# Substitutions in a minibinder against a winged helix-turn-helix regulator

The target is a bacterial winged helix-turn-helix transcriptional regulator.

Target sequence: MQFHQTVNHLLSRVATAHRSRIEKRLAAIGIHSGQLAILFELWKTDGRRQVDLASELRLAPPTINKTLTGMIDLGLVTRERLEDDARSTRIFLTDAGEQMRQVIEAEWLEIEEEMLTALTETERLILFDLLTKLKHFYFGTEPEE

Starting binder: SLREAFDELADEADEVIRALGPGNEFANFMAPVVEQVRKRIESSSDPDEQARLAYRLLRSMADIGRQQLQ

Structure prediction before any mutation:
């Protein structure tokens, strides 16, 4: 069995290529993948502590601080320290950070549709079903929190 | 051309930014984005590709900004 003709190899190649497409377009407007990851977390739950974001994303404190400073400079988030606890720095979306959810979600769907033009409608349904079964294998039937 | 389509979109975005005003958080985000994309295109070895990569996202941002004006 040739390595390049395995499902493992195909999944790796397709997933990498697909992710690269959205990352390249976001980079073209100055948003890099680290910033996008923070936006996804804040869109789920705004006002997260900086230390909790670092833990969730597995980032060292200097790394997340630099990333957040860049996002503050772009006007996507604000950083607030709670009066009674200087260590409880919290990160909040600005209106721009919230509005970018719609922009990025629309782009996510456009890039998906571009990829799916390679498939018939029947193949799209089969692919979705097969990927859902594999997701269940790794994560169970409930969305990962 | 893609460069010409981008230039028209960037001008439209600038108009939206001006209309929203200096206190609008989305306009304050969009303004440096437009400037950065222009610079990337000007310095790129493939300006049409850079314009292509940014176009749809910038169009979406401009449309959202225009919607706030209505």
């Amino acid at each position: 069995m040739q390595f390049h003709q395995t499902v493992n190899h195909l999944l790796s190649r397709v997933a990498t290529a697909h992710r690269s497409r959205i990352e390249k377009r976001l980079a073209a407007i100055g948003i890099h993948s680290g910033q996008l990851a923070i936006l996804f977390e804040l869109w789920k739950t705004d006002g997260r502590r900086q230390v909790d974001l670092a833990s969730e994303l597995r980032l060292a404190p200097p790394t997340i601080n630099k990333t957040l400073t860049g996002m503050i400079d772009l006007g996507l988030v604000t950083r607030e320290r709670l009066e009674d606890d200087a260590r409880s720095t919290r990160i909040f979306l600005t209106d721009a950070g919230e509005q970018m959810r719609q922009v990025i979600e629309a782009e996510w769907l456009e890039i998906e549709e571009e990829m799916l033009t390679a498939l018939t409608e029947t193949e799209r349904l089969i692919l979705f079903d097969l990927l859902t079964k594999l997701k269940h294998f790794y994560f169970g039937t409930e969305p990962e929190e | 051309s893609l460069r010409e389509a981008f230039d028209e979109l960037a001008d439209e975005a600038d108009e939206v930014i001006r209309a929203l005003g200096p206190g609008n958080e989305f306009a304050n985000f969009m303004a440096p984005v437009v400037e950065q994309v222009r610079k990337r295109i000007e310095s790129s070895s493939d300006p049409d590709e850079q314009a292509r990569l940014a176009y749809r996202l910038l169009r979406s941002m401009a449309d959202i900004g225009r919607q706030q004006l209505q």

All structures and binding outcomes here are computed predictions, not measurements.

## Around target Gln102 and Leu74

The first design combines Gln36Lys and Ser60Lys, and the predicted effect on binding is positive. Binder Lys60 keeps serine's contact with target Val103 and also reaches Gln102 for a hydrogen bond. Position 36, previously without a steady partner, now grazes target Gly30 and Leu74. Either substitution could account for the gain, and this design becomes the parent, the best so far.

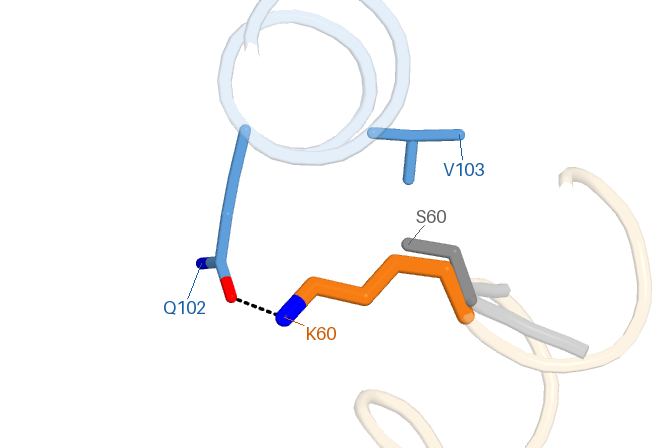
Ser60Lys beside target Gln102 and Val103, with the old side chain gray, the new one orange and target residues blue. Dashes in these pictures mark polar contacts in a single prediction; the discussion ignores those that don't recur across predictions.

Incorporating Pro32Lys is expected to boost affinity. Proline has no lasting target contact, whereas lysine lies against target Leu74 and hydrogen-bonds to the Asp73 backbone. Removing a proline may also steady the binder's second helix. Lys32 joins the parent.

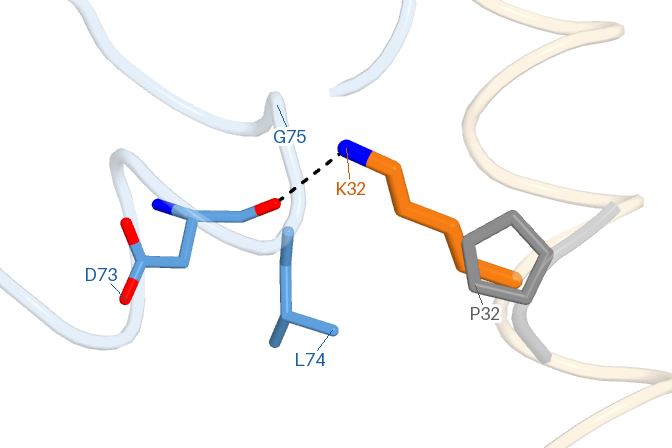
Pro32Lys beside target Asp73, Leu74 and Gly75.

With Lys32Phe, the binder's modelled hold is much looser. The ring still meets target Leu74 but cannot hydrogen-bond to Asp73, and binder Glu25 loses its bond to target Asp95. Hydrophobic contact alone seems a poor replacement, so Lys32 stays.

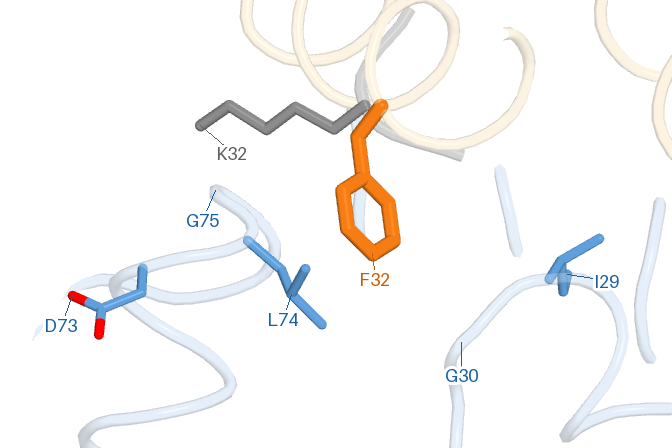
Lys32Phe with target Ile29, Asp73 and Leu74.

## Target Ile29 and the nearby glutamates

Introduced together, Val37Tyr and Leu57Ala severely impair predicted binding. In the parent, both positions touch target Ile29, and Leu57 also reaches target Arg25, Leu26 and Glu107. The variant cannot be placed reliably, so crowding by tyrosine and a cavity left by alanine are only plausible explanations. Neither is kept.

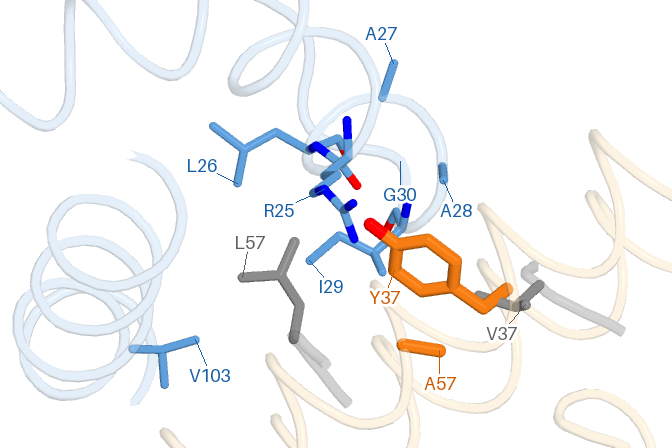
Val37Tyr and Leu57Ala, laid onto the parent's pose, near target Arg25, Leu26 and Ile29.

The computed effect of Val37Arg with Arg40Tyr is strongly negative. Binder Arg37 trades valine's contact with target Ile29 for a backbone hydrogen bond at Ala28, while Tyr40 gives up the bond to target Ala27. The new bond apparently cannot cover those losses, and the parent stands.

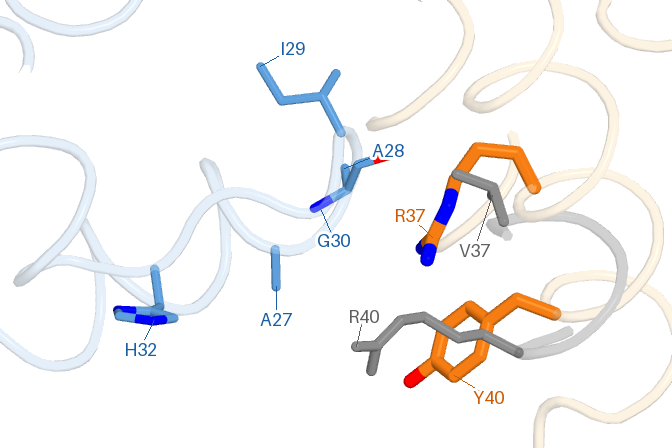
Val37Arg and Arg40Tyr near target Ala27, Ala28 and Ile29.

Incorporating Ala54Ser and Arg56Lys is predicted to reduce affinity. Position 54 skims target Ala28 and Ile29 either way. Binder Lys56 keeps salt bridges to target Glu110 and Glu114, but loses the one to Glu107 along with arginine's packing. The broader guanidinium group may span these glutamates better, though serine could share the blame. Both are dropped.

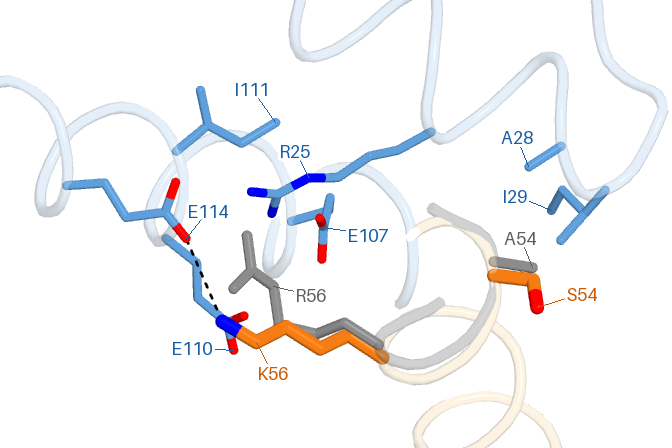
Ala54Ser and Arg56Lys with target Ala28, Glu107, Glu110 and Glu114.

Val33Ile leaves the modelled hold neither tighter nor looser. Both side chains rest on target Ile29, and the extra carbon finds no new partner. The parent keeps valine.

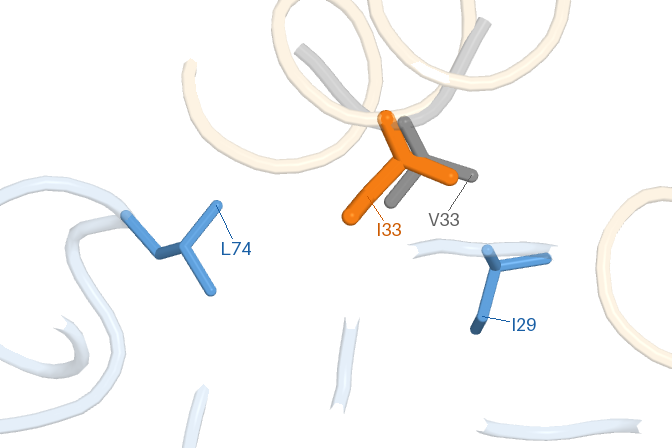
Val33Ile near target Ile29 and Leu74.

## The edges at target Asp95 and Ala28

When introduced into this binder, Glu25Ile greatly impairs predicted binding. The parent's glutamate sits against target Thr94 and Asp95 and hydrogen-bonds to the Asp95 backbone. An isoleucine side chain cannot make that bond, a likely cause, although the variant yields no trustworthy pose to inspect. Glu25 stays.

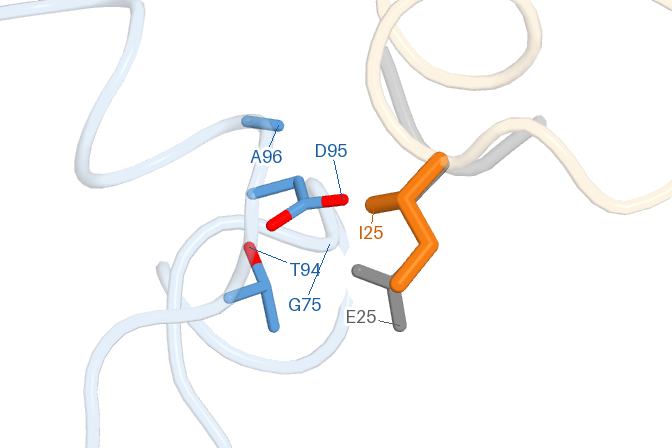
Glu25Ile beside target Thr94, Asp95 and Ala96.

The predicted effect of Ala54Phe with Gln68Leu is sharply negative. Binder Phe54 presses on target Ala28, which alanine only brushes, while position 68 remains marginal near target Gln99. Binder Val37 shifts from target Ile29 to Ala28, suggesting that the ring displaces the binder, but the two substitutions are not tested apart. Neither carries forward.

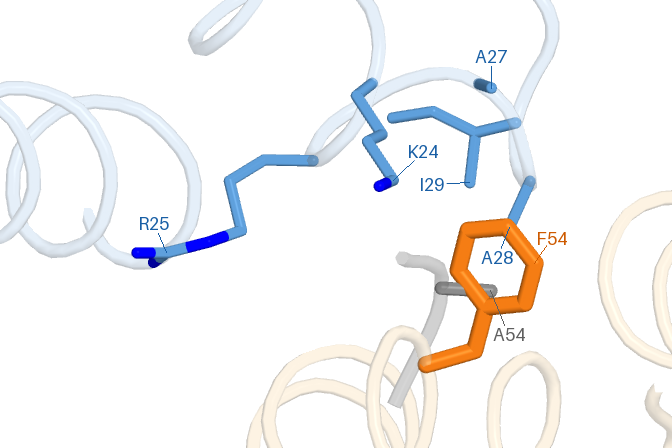
Ala54Phe near target Arg25, Ala28 and Ile29.

Incorporating Arg40Trp and Leu53Tyr is expected to cut affinity substantially. Tyrosine makes firmer contact with target Arg25 than leucine does, but tryptophan loses the bond to target Ala27 and finds no replacement. Binder Lys32 also stops packing against target Leu74. The pair is discarded.

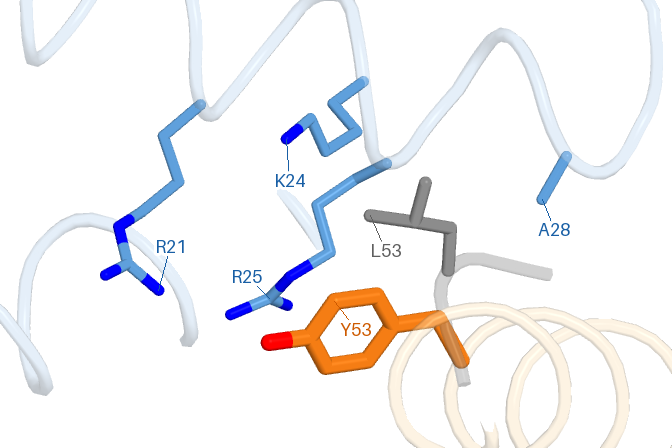
Leu53Tyr near target Lys24, Arg25 and Ala28.

With Arg40Phe alone, the computed hold is much looser. Like tyrosine and tryptophan here, phenylalanine forfeits the hydrogen bond to target Ala27 and makes no steady contact. An aromatic at 40 is thus enough to hurt, probably because this stretch of backbone needs a polar partner. The parent is unchanged.

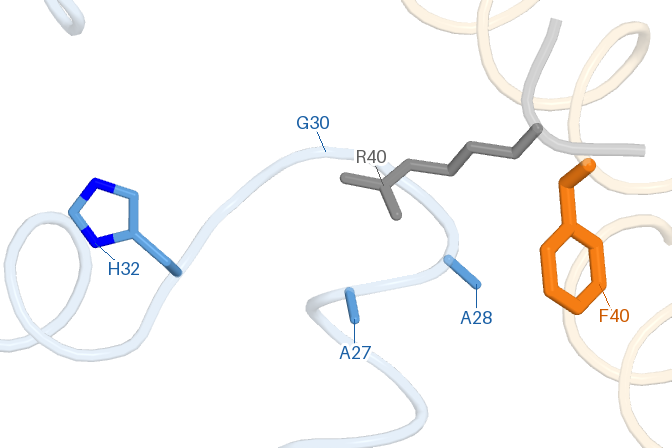
Arg40Phe beside target Ala27, Ala28 and Gly30.

Introducing Gln50Ser badly impairs modelled binding. Glutamine has no persistent target contact and serine only grazes target Ala28, so the local contacts do not explain it. Elsewhere, binder Val37 and Arg40 let go of target Ile29 and Ala27, hinting at an indirect effect. Gln50 is retained.

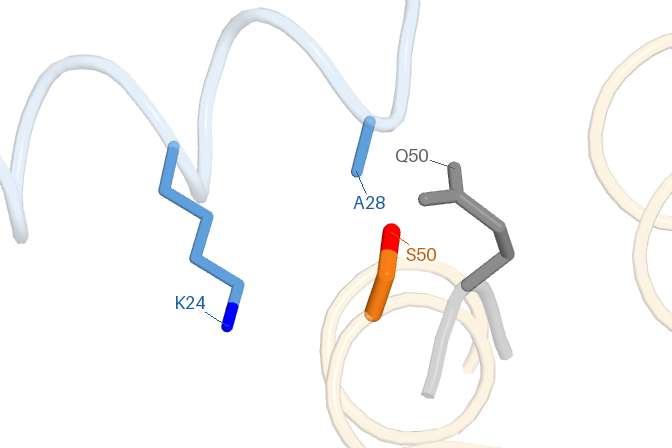
Gln50Ser near target Lys24 and Ala28.

## Target Glu107, Glu110 and Glu114

The effect of Arg56Asn with Lys60Arg is predicted to be strongly negative. Binder Arg60 preserves the salt bridges that Lys60 makes to target Glu107 and Glu110 in this parent. Short, neutral Asn56, however, loses contact with the whole glutamate cluster. Neither is adopted.

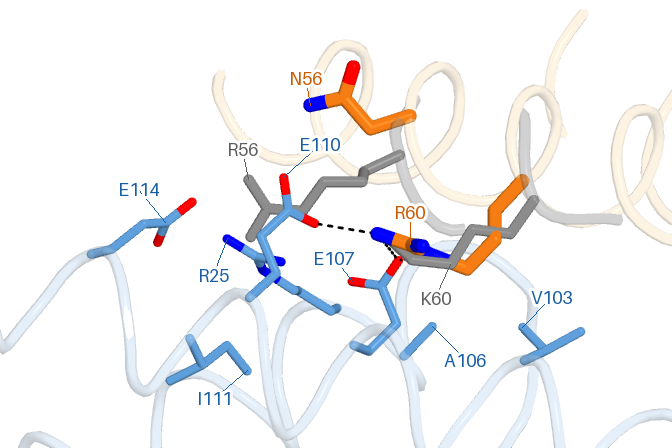
Arg56Asn and Lys60Arg with target Val103, Glu107, Glu110 and Glu114.

Incorporating Arg56Asn by itself also greatly reduces predicted affinity. The same salt bridges vanish, and binder Val37 comes off target Ile29. The damage therefore does not require Lys60Arg. Arg56 stays, its attraction to the glutamates apparently outweighing repulsion from nearby target Arg25.

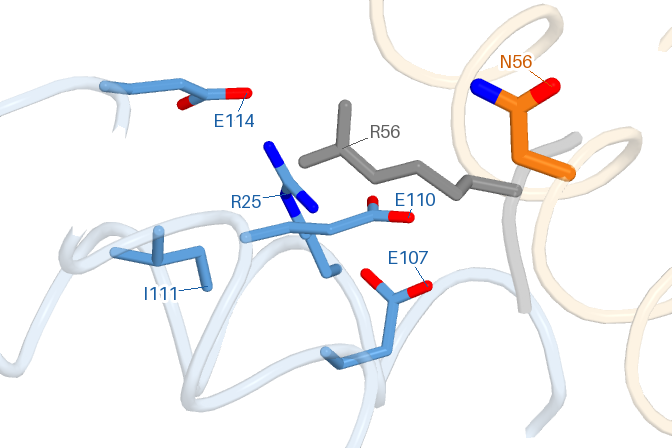
Arg56Asn with target Arg25, Glu107, Glu110 and Glu114.

## The target's helix end, Arg25 to Ile29

With Arg40Asn and Glu42Ala, the binder's modelled hold is tighter. Asparagine hydrogen-bonds to the target backbone at Ala28 in place of Ala27, and binder Phe29 and Leu53 gain packing on target Ile31 and Arg25. Position 42 has no steady target contact either way, though alanine could help the helix, so the credit cannot be divided. Both enter the parent.

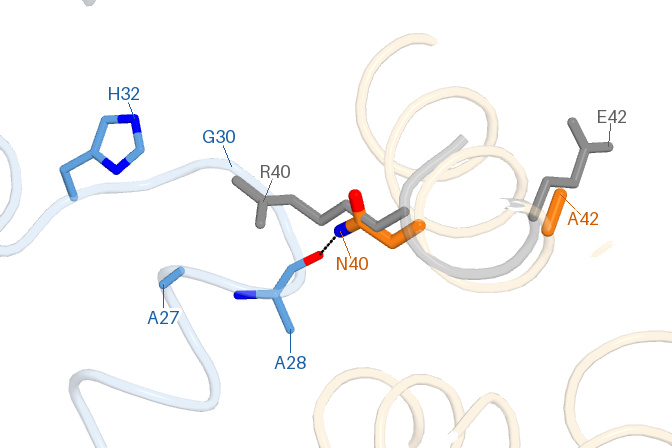
Arg40Asn and Glu42Ala with target Ala27, Ala28 and Gly30.

When introduced into this new parent, Glu25Asp and Leu57Lys severely impair predicted binding. The shorter aspartate still touches target Thr94 but loses the Asp95 bond. Binder Lys57 gains a salt bridge to target Glu107 and a backbone bond to Arg25, yet leaves Leu26 and brings positive charge near that arginine. Either change could be costly, and neither is kept.

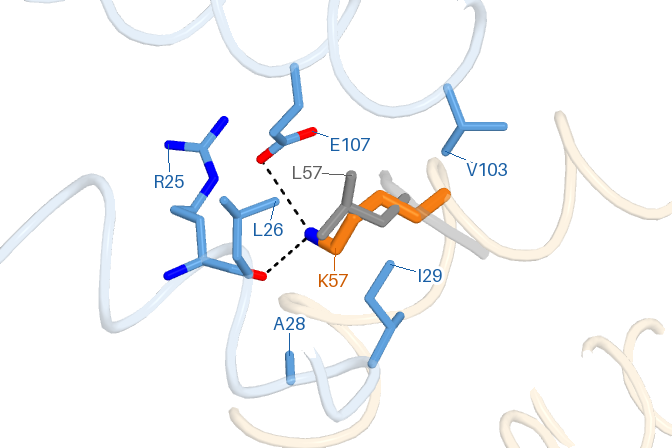
Leu57Lys among target Arg25, Leu26, Ile29 and Glu107.

The computed effect of Val33Thr with Asn40Ser is strongly negative. Threonine still contacts target Ile29 but brings a hydroxyl to a hydrophobic spot. Serine loses the bond to target Ala28, perhaps because it is too short. Their separate costs are unknown, and the parent stands.

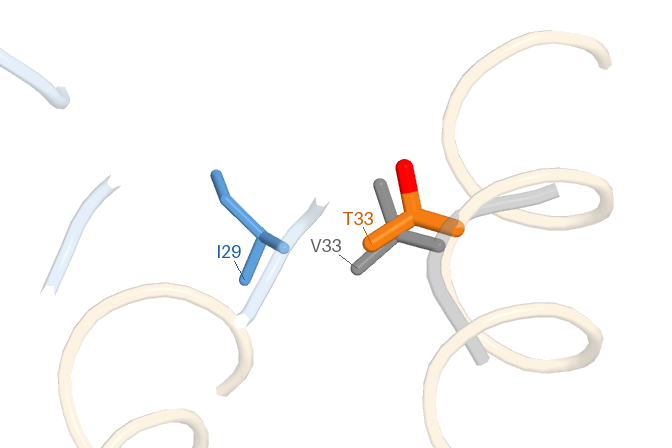
Val33Thr beside target Ile29.

## The interface as a whole

The best design carries Pro32Lys, Gln36Lys, Arg40Asn, Glu42Ala and Ser60Lys, and is predicted to bind far better than the starting binder.

Its sequence: SLREAFDELADEADEVIRALGPGNEFANFMAKVVEKVRKNIASSSDPDEQARLAYRLLRKMADIGRQQLQ

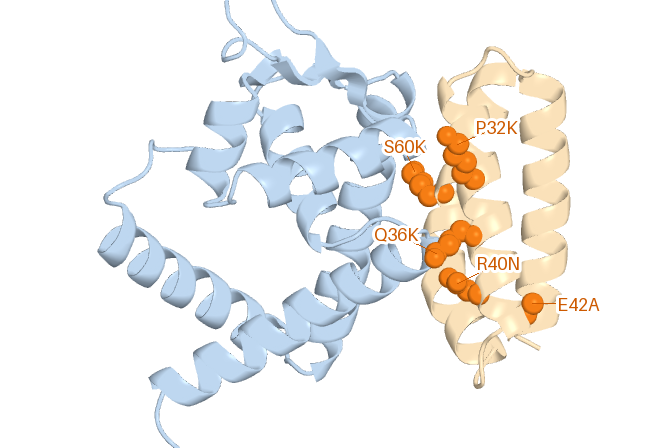
The final complex, with the target pale blue, the binder pale orange and side chains that differ from the start as orange spheres.

The predictions favor a hydrophobic center, with binder Val33, Val37 and Leu57 around target Ile29. Isoleucine is also tolerated at 33. Binder Phe26, Phe29, Met61 and Ile64 extend the packing across target Ala96 to Val103, although none was varied.

Around that center, they favor side chains that hydrogen-bond to the target's backbone: binder Glu25 to Asp95, Lys32 to Asp73, and Asn40 to Ala28 (or Arg40 to Ala27). Position 56 does best as arginine facing the target's glutamates, and lysine suits position 60 beside target Gln102 and Val103.

They disfavor aromatics at binder positions 32 and 40, isoleucine at 25, asparagine at 56 and serine at 50, even though Gln50 makes no steady target contact. Bulk at 37 or 54 and a small or charged residue at 57 also look risky, but that evidence comes only from paired substitutions.